Designing a minibinder for an HD domain-containing protein

A tyrosine on one of the target's helices stands out at this site, where several residues of the starting minibinder gather around it. The target is an HD domain-containing protein. Every structure and binding effect here is computed, however believable, and none is measured.

Target sequence: MDKDYILKIFPEIDEIKNRDLSEGVIRAWLLGIEMGGWKEIEDIPFTLLIPTEKSLIEHTRSVTQMAMAIARVKKELNWDYIVAGGLVHDVGKLLEYEWRDGKFMKSLYGRLVRHPVSGYHLCLQAGLPLEIAHIVVAHSEEGEKVSRSPEAIVIHHCDFTDFEIEKVRV

Starting binder: SRERAEAAYEELAEAFEEELPDTFDPEAARRFFDENFDFGIFFVVGVLLRPMLTLTVQQAEDNPLWRRVAEILERHGYDLDAEF

A model of the two together, with the target as the first chain:
Amino acid sequence: MDKDYILKIFPEIDEIKNRDLSEGVIRAWLLGIEMGGWKEIEDIPFTLLIPTEKSLIEHTRSVTQMAMAIARVKKELNWDYIVAGGLVHDVGKLLEYEWRDGKFMKSLYGRLVRHPVSGYHLCLQAGLPLEIAHIVVAHSEEGEKVSRSPEAIVIHHCDFTDFEIEKVRV
Amino acid sequence: SRERAEAAYEELAEAFEEELPDTFDPEAARRFFDENFDFGIFFVVGVLLRPMLTLTVQQAEDNPLWRRVAEILERHGYDLDAEF
């Protein structure tokens, strides 16, 4: 899996205006794939909490697209932070999950370190700015202890909206 | 409970002091635990593991300290497979 593959699965990357941010998103996914030892990622579930067919990739795109729709209305939001933040908000799940014995389960890494935390560090290693890393670490329950940025607020609610809709469907 | 977290913390601190003596600061780590106990033991563990977050998933699986941390938490009744 290479840069062209990441661009294919996430066409929303082309919506990022700052090239350093779009390259950082690509690097974060490639680094997470490498560190997780993944040979393929399209079947990785977005959550182990519910019996769902929705993948990590599908969820990532849904959250990003919902956040983009909000940013079209609320123009004070930083567009690039919305798109880049949406695309990497769950990238730590590449370290949190593993394929073992014919099923997806939590890795030892994920059993000790939740994806908002590992995703934060993954984003910094990829050269993404602190504003993006903040969205990632603050998007879930860890963010209840800090002041979320406007973009982190949007990603947080879009993430929970996608999860809660899926939870009632399954 | 605070008692369970305290007992687990004491073993964790010993493990980090033995395995990462050049990076583990016992006084700073103890203060962090005391100030942040209410966020749960896994929050504390994530911070203690910070120097090793650059390991791959396979390297962490093979790492004695990562395994020892998991064993300590399990012996103290923590469910590592819980989602929260």
């Amino acid at each position: 899996m290479d840069k062209d593959y990441i661009l294919k699965i996430f066409p929303e990357i082309d919506e990022i205006k700052n090239r350093d941010l779009s390259e950082g998103v690509i690097r974060a996914w490639l680094l997470g794939i490498e560190m997780g030892g993944w040979k393929e990622i399209e079947d990785i579930p977005f959550t182990l909490l519910i019996p769902t067919e929705k993948s990590l990739i599908e969820h990532t795109r849904s959250v990003t697209q919902m956040a983009m729709a909000i940013a079209r209305v609320k123009k004070e939001l930083n567009w690039d932070y919305i798109v880049a933040g949406g695309l990497v908000h769950d990238v730590g799940k590449l370290l949190e999950y593993e394929w073992r014995d014919g099923k997806f389960m939590k890795s030892l890494y994920g059993r000790l370190v939740r994806h908002p935390v590992s995703g934060y560090h993954l984003c910094l290693q990829a050269g993404l700015p602190l504003e993006i890393a903040h969205i990632v670490v603050a998007h879930s329950e860890e963010g209840e202890k800090v002041s979320r940025s406007p973009e982190a607020i949007v990603i947080h609610h879009c993430d929970f909206t996608d999860f809660e809709i899926e939870k009632v469907r399954v | 409970s605070r008692e369970r977290a305290e007992a687990a913390y004491e073993e964790l601190a010993e493990a980090f002091e033995e395995e990462l003596p050049d990076t583990f600061d016992p006084e700073a780590a103890r203060r962090f635990f005391d100030e942040n106990f209410d966020f749960g033991i896994f929050f504390v563990v994530g911070v203690l593991l910070r120097p090793m977050l650059t390991l791959t998933v396979q390297q962490a699986e093979d790492n004695p300290l990562w395994r020892r941390v998991a064993e300590i938490l399990e012996r103290h009744g923590y469910d590592l497979d819980a989602e929260f």

Each variant mutates the best binder so far, called the parent sequence, and is compared with it.

1. Problem: Binder loop residue L53 contacts target Y109, V113 and H121, while T56 rests on target M35. What do L53->A and T56->S do? Solution: The pair is predicted to be severely damaging. No reliable pose emerges, perhaps because shorter side chains cover too little surface, though neither mutation can be blamed alone.

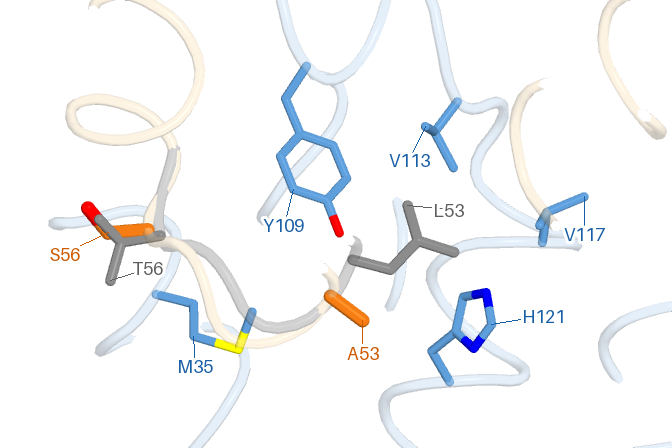
L53->A and T56->S near target M35, Y109, V113 and H121, with old side chains gray, new ones orange and target residues blue. In every panel, a dashed line is a polar contact in that particular model; the text follows the consensus of the predictions, so the two can differ.

2. Problem: What follows from L80->Q, where the loop leucine touches target R111 and L112 and its backbone hydrogen-bonds to K106? Solution: The variant outperforms in silico and becomes the parent sequence. Glutamine hydrogen-bonds to the target's R111 backbone and meets R114. The tail's contacts shift, with binder F84 reaching target F46 and T47, which may outweigh a lost salt bridge to R111.

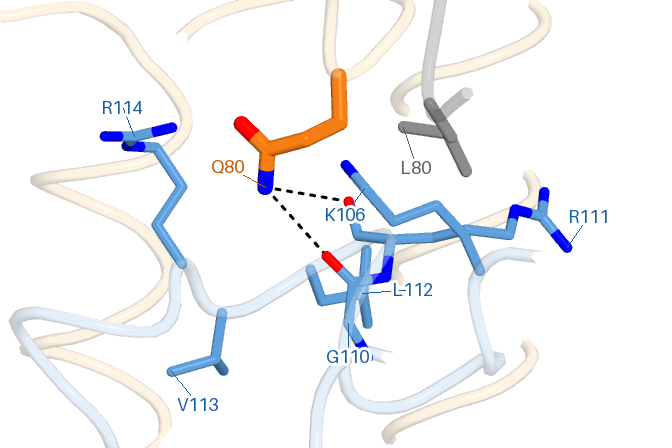
L80->Q beside target K106, R111, L112 and R114, with the old binder overlaid on the new pose.

3. Problem: The binder's helical W66 lies against target Y109, L112 and V113. How does W66->F fare? Solution: It is predicted to be tolerated, with no clear gain, so tryptophan stays. Phenylalanine keeps Y109 and L112 and trades V113 for L108, suggesting that either ring can cover this patch.

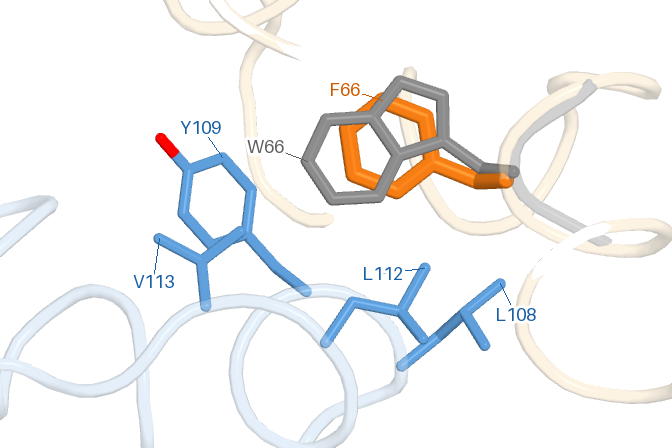
W66->F among target L108, Y109, L112 and V113.

4. Problem: Terminal F84 nestles among target F46, T47, L49, D159, F160 and F163. What about F84->M? Solution: By the model, this variant is less likely to bind. Methionine only grazes target L49, and the backbone hydrogen bond to S140 disappears. This aromatic pocket probably prefers a ring to a flexible chain.

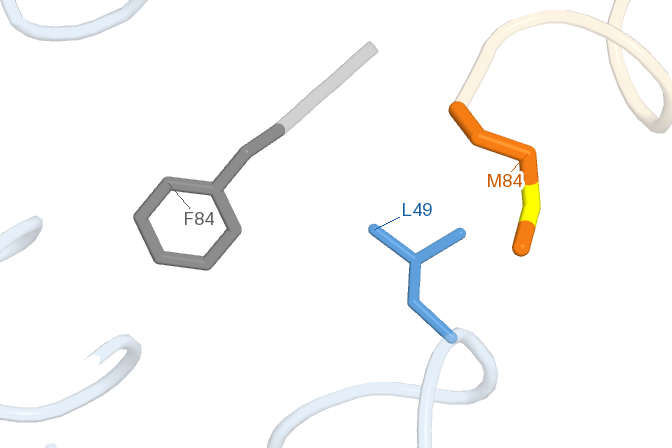
F84->M near target L49, with the old binder overlaid on the new pose.

5. Problem: Loop residue T54 only brushes target M35 and Q125. Does T54->S matter? Solution: It is predicted to be advantageous and is carried forward. Serine hydrogen-bonds to Q125, perhaps because its hydroxyl turns more freely without the neighbouring methyl group.

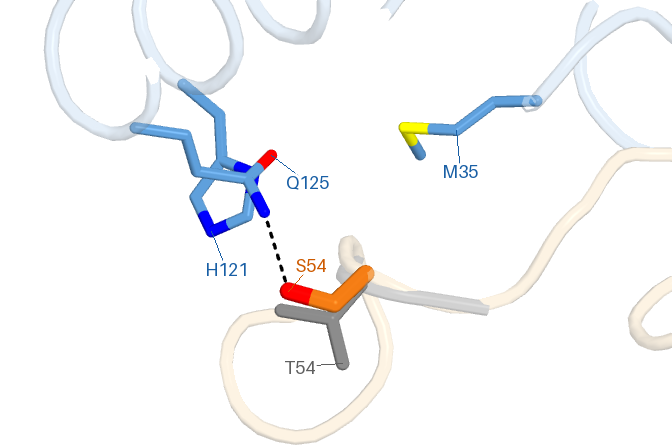
T54->S near target M35, H121 and Q125.

6. Problem: Helical V57 forms a backbone hydrogen bond with target M35 and sits against G36, L95 and Y109. What happens with V57->W? Solution: The variant underperforms badly in silico, and no dependable pose is found. Tryptophan is probably too bulky for a niche where the two backbones meet.

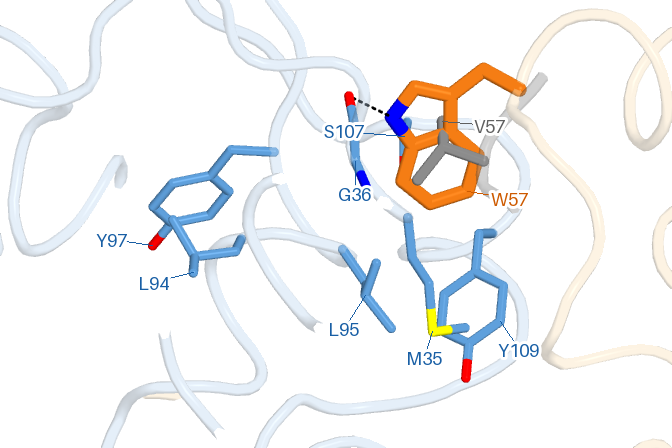
V57->W among target M35, G36, L95 and Y109.

7. Problem: What does W66->G do to the binder's hold on target Y109, L112 and V113? Solution: The model makes binding far less likely. Glycine scarcely reaches L108 and L112, and binder A70 loses target L112. Since phenylalanine is tolerated, lost hydrophobic bulk is a likely cause, and glycine may also loosen the helix.

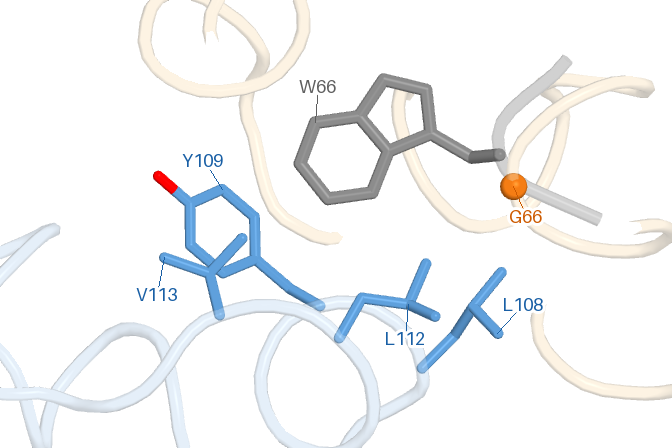
W66->G beside target L108, Y109, L112 and V113.

8. Problem: Helical G46 has no lasting target contact, while tail residue E83 hydrogen-bonds through its backbone to target R114 and sits near the like-charged E141. What comes of G46->S with E83->W? Solution: Together they outperform in silico, and both join the parent sequence. Serine meets target V113 and V117, while tryptophan keeps the backbone bond and lies against R114 and E141. Binder N36 also gains a hydrogen bond to target K145. Added packing and relief of charge repulsion may both help, but their shares are unknown.

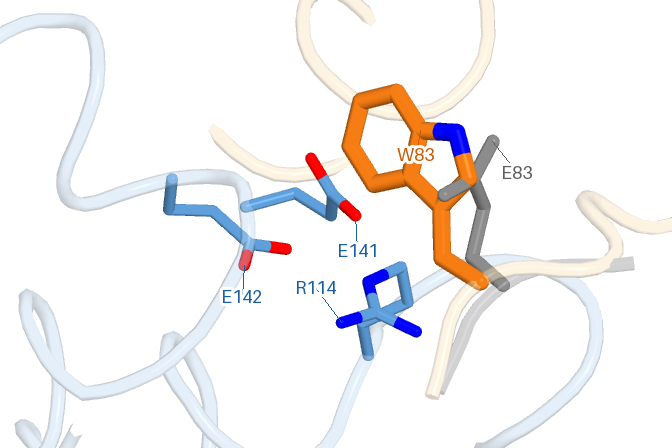
E83->W beside target R114, E141 and E142.

9. Problem: Helical F39 leans on target E142 and K145, and F84 fills its aromatic pocket. How do F39->N and F84->N fare together? Solution: The pair is predicted to be damaging. N39 hardly reaches K145, while N84 loses most pocket contacts and hydrogen-bonds to target Y97. That bond seemingly cannot replace two rings, whose separate costs remain unresolved here.

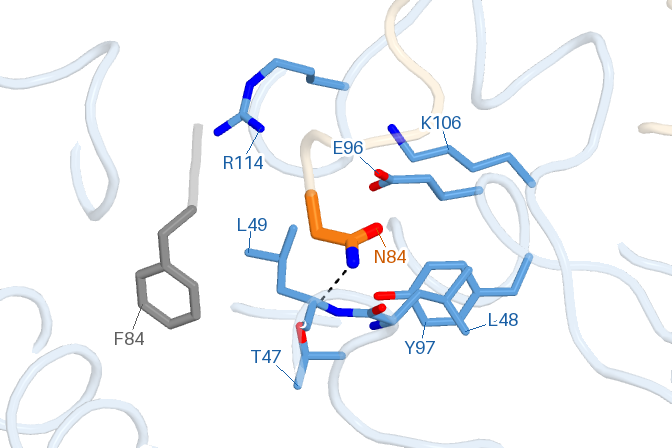
F84->N near target L49, Y97 and R114, with the old binder overlaid on the new pose.

10. Problem: Helical V45 skims target L112, and Q80 contacts target R111. What results from V45->Y with Q80->L? Solution: This variant is much less likely to bind, by the model. Both new residues touch L112 and salt bridges to R111 form, but binder F42 loses R111 and L112. Tyrosine may crowd it out, and restoring leucine undoes an earlier gain, so either mutation could contribute.

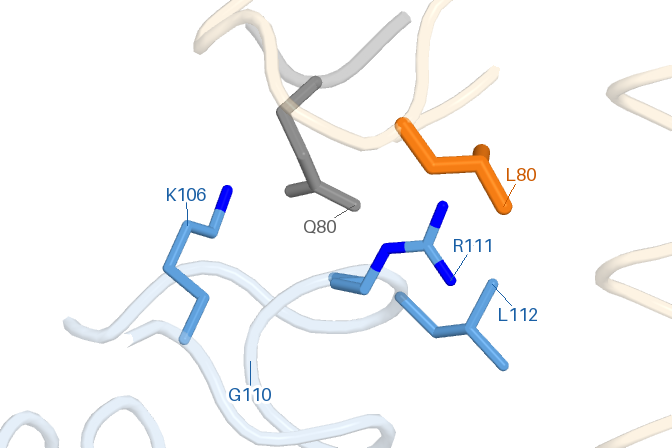
Q80->L beside target K106, R111 and L112.

11. Problem: Helical A60 sits against target Y109. What is the effect of A60->M? Solution: A strongly damaging effect is predicted. Methionine still touches Y109, but binder S54 loses its bond to target Q125, and F42 loses target R111. The longer side chain may nudge the binder out of position.

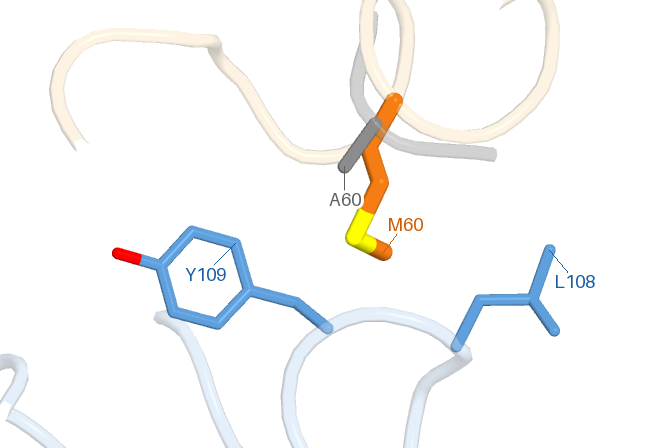
A60->M beside target L108 and Y109.

12. Problem: P64, in the same binder helix as W66, makes no consistent target contact. Does P64->E change anything? Solution: It underperforms by a wide margin in silico. Glutamate makes no lasting contact either, and binder A60 loses target Y109. Direct contacts cannot explain this result, though proline may help shape the binder.

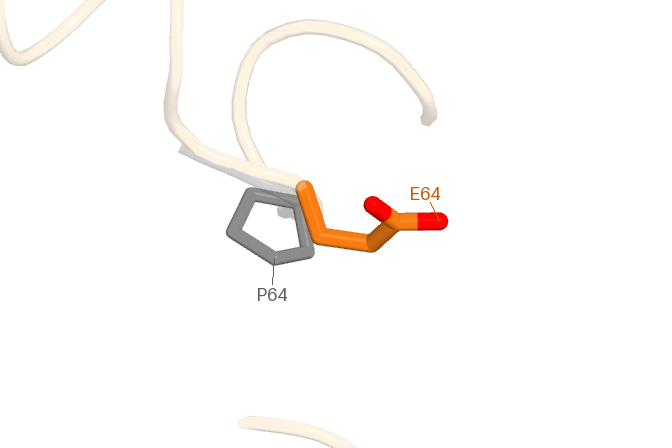
P64->E, with no target residue near enough to be drawn.

13. Problem: Tail residue A82 just grazes target L49. What does A82->S bring? Solution: The prediction is essentially unchanged, and the parent sequence stands. Serine makes the same faint contact, so its hydroxyl apparently adds little.

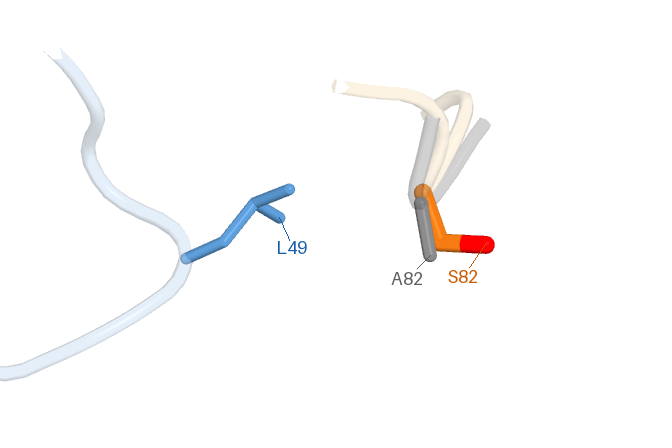
A82->S near target L49.

14. Problem: The binder's own L49, in a helix, presses against target L112. How does L49->V compare? Solution: Binding becomes much less likely in the model. Valine loses L112 and only skims V113, while binder S46 loses that same V113. A shorter, branched side chain probably cannot span the gap.

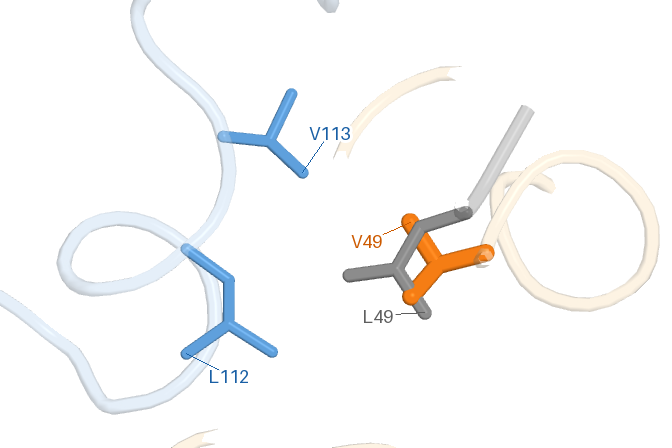
Binder L49->V near target L112 and V113.

15. Problem: Binder L49 packs against target L112, which helical L73 touches only lightly. What do L49->N and L73->R do? Solution: They are predicted to be very damaging. Arginine hydrogen-bonds to the target's R111 backbone, but asparagine has no stable contact, and binder F42 loses target R111 and L112. Losing leucine's reach would fit the valine result, although arginine may share the blame.

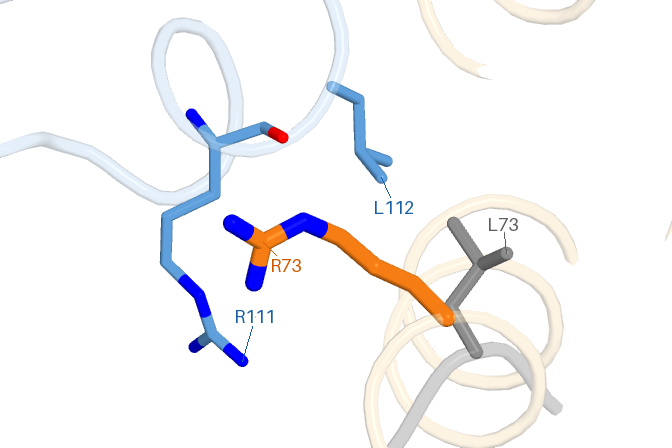
L73->R beside target R111 and L112.

The best design is variant 8, which carries G46->S, T54->S, L80->Q and E83->W and far outperforms the starting binder in silico.

Final binder: SRERAEAAYEELAEAFEEELPDTFDPEAARRFFDENFDFGIFFVVSVLLRPMLSLTVQQAEDNPLWRRVAEILERHGYDQDAWF

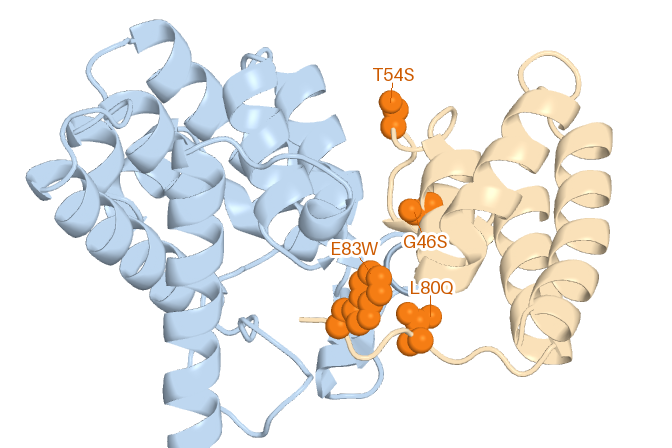
The final complex, with the target pale blue, the binder pale orange and side chains that differ from the start as orange spheres.

The predictions favor a close hydrophobic cover over target Y109, L112 and V113. On the binder, that means leucine at 49, an aromatic ring at 66 and compact residues at 57 and 60, with L53 and F42 completing the cover. They also favor phenylalanine at binder position 84, in the pocket lined by target F46, F160 and F163.

Around these anchors, the model prefers binder S54 facing target Q125, glutamine at 80 beside target R111, and S46 with W83, a pair tested only together. It disfavors added bulk at 57 or 60, shortening binder L49, stripping the ring from 66 or 84, and replacing P64 with glutamate. New hydrogen bonds or salt bridges do not rescue the variants that lose hydrophobic packing.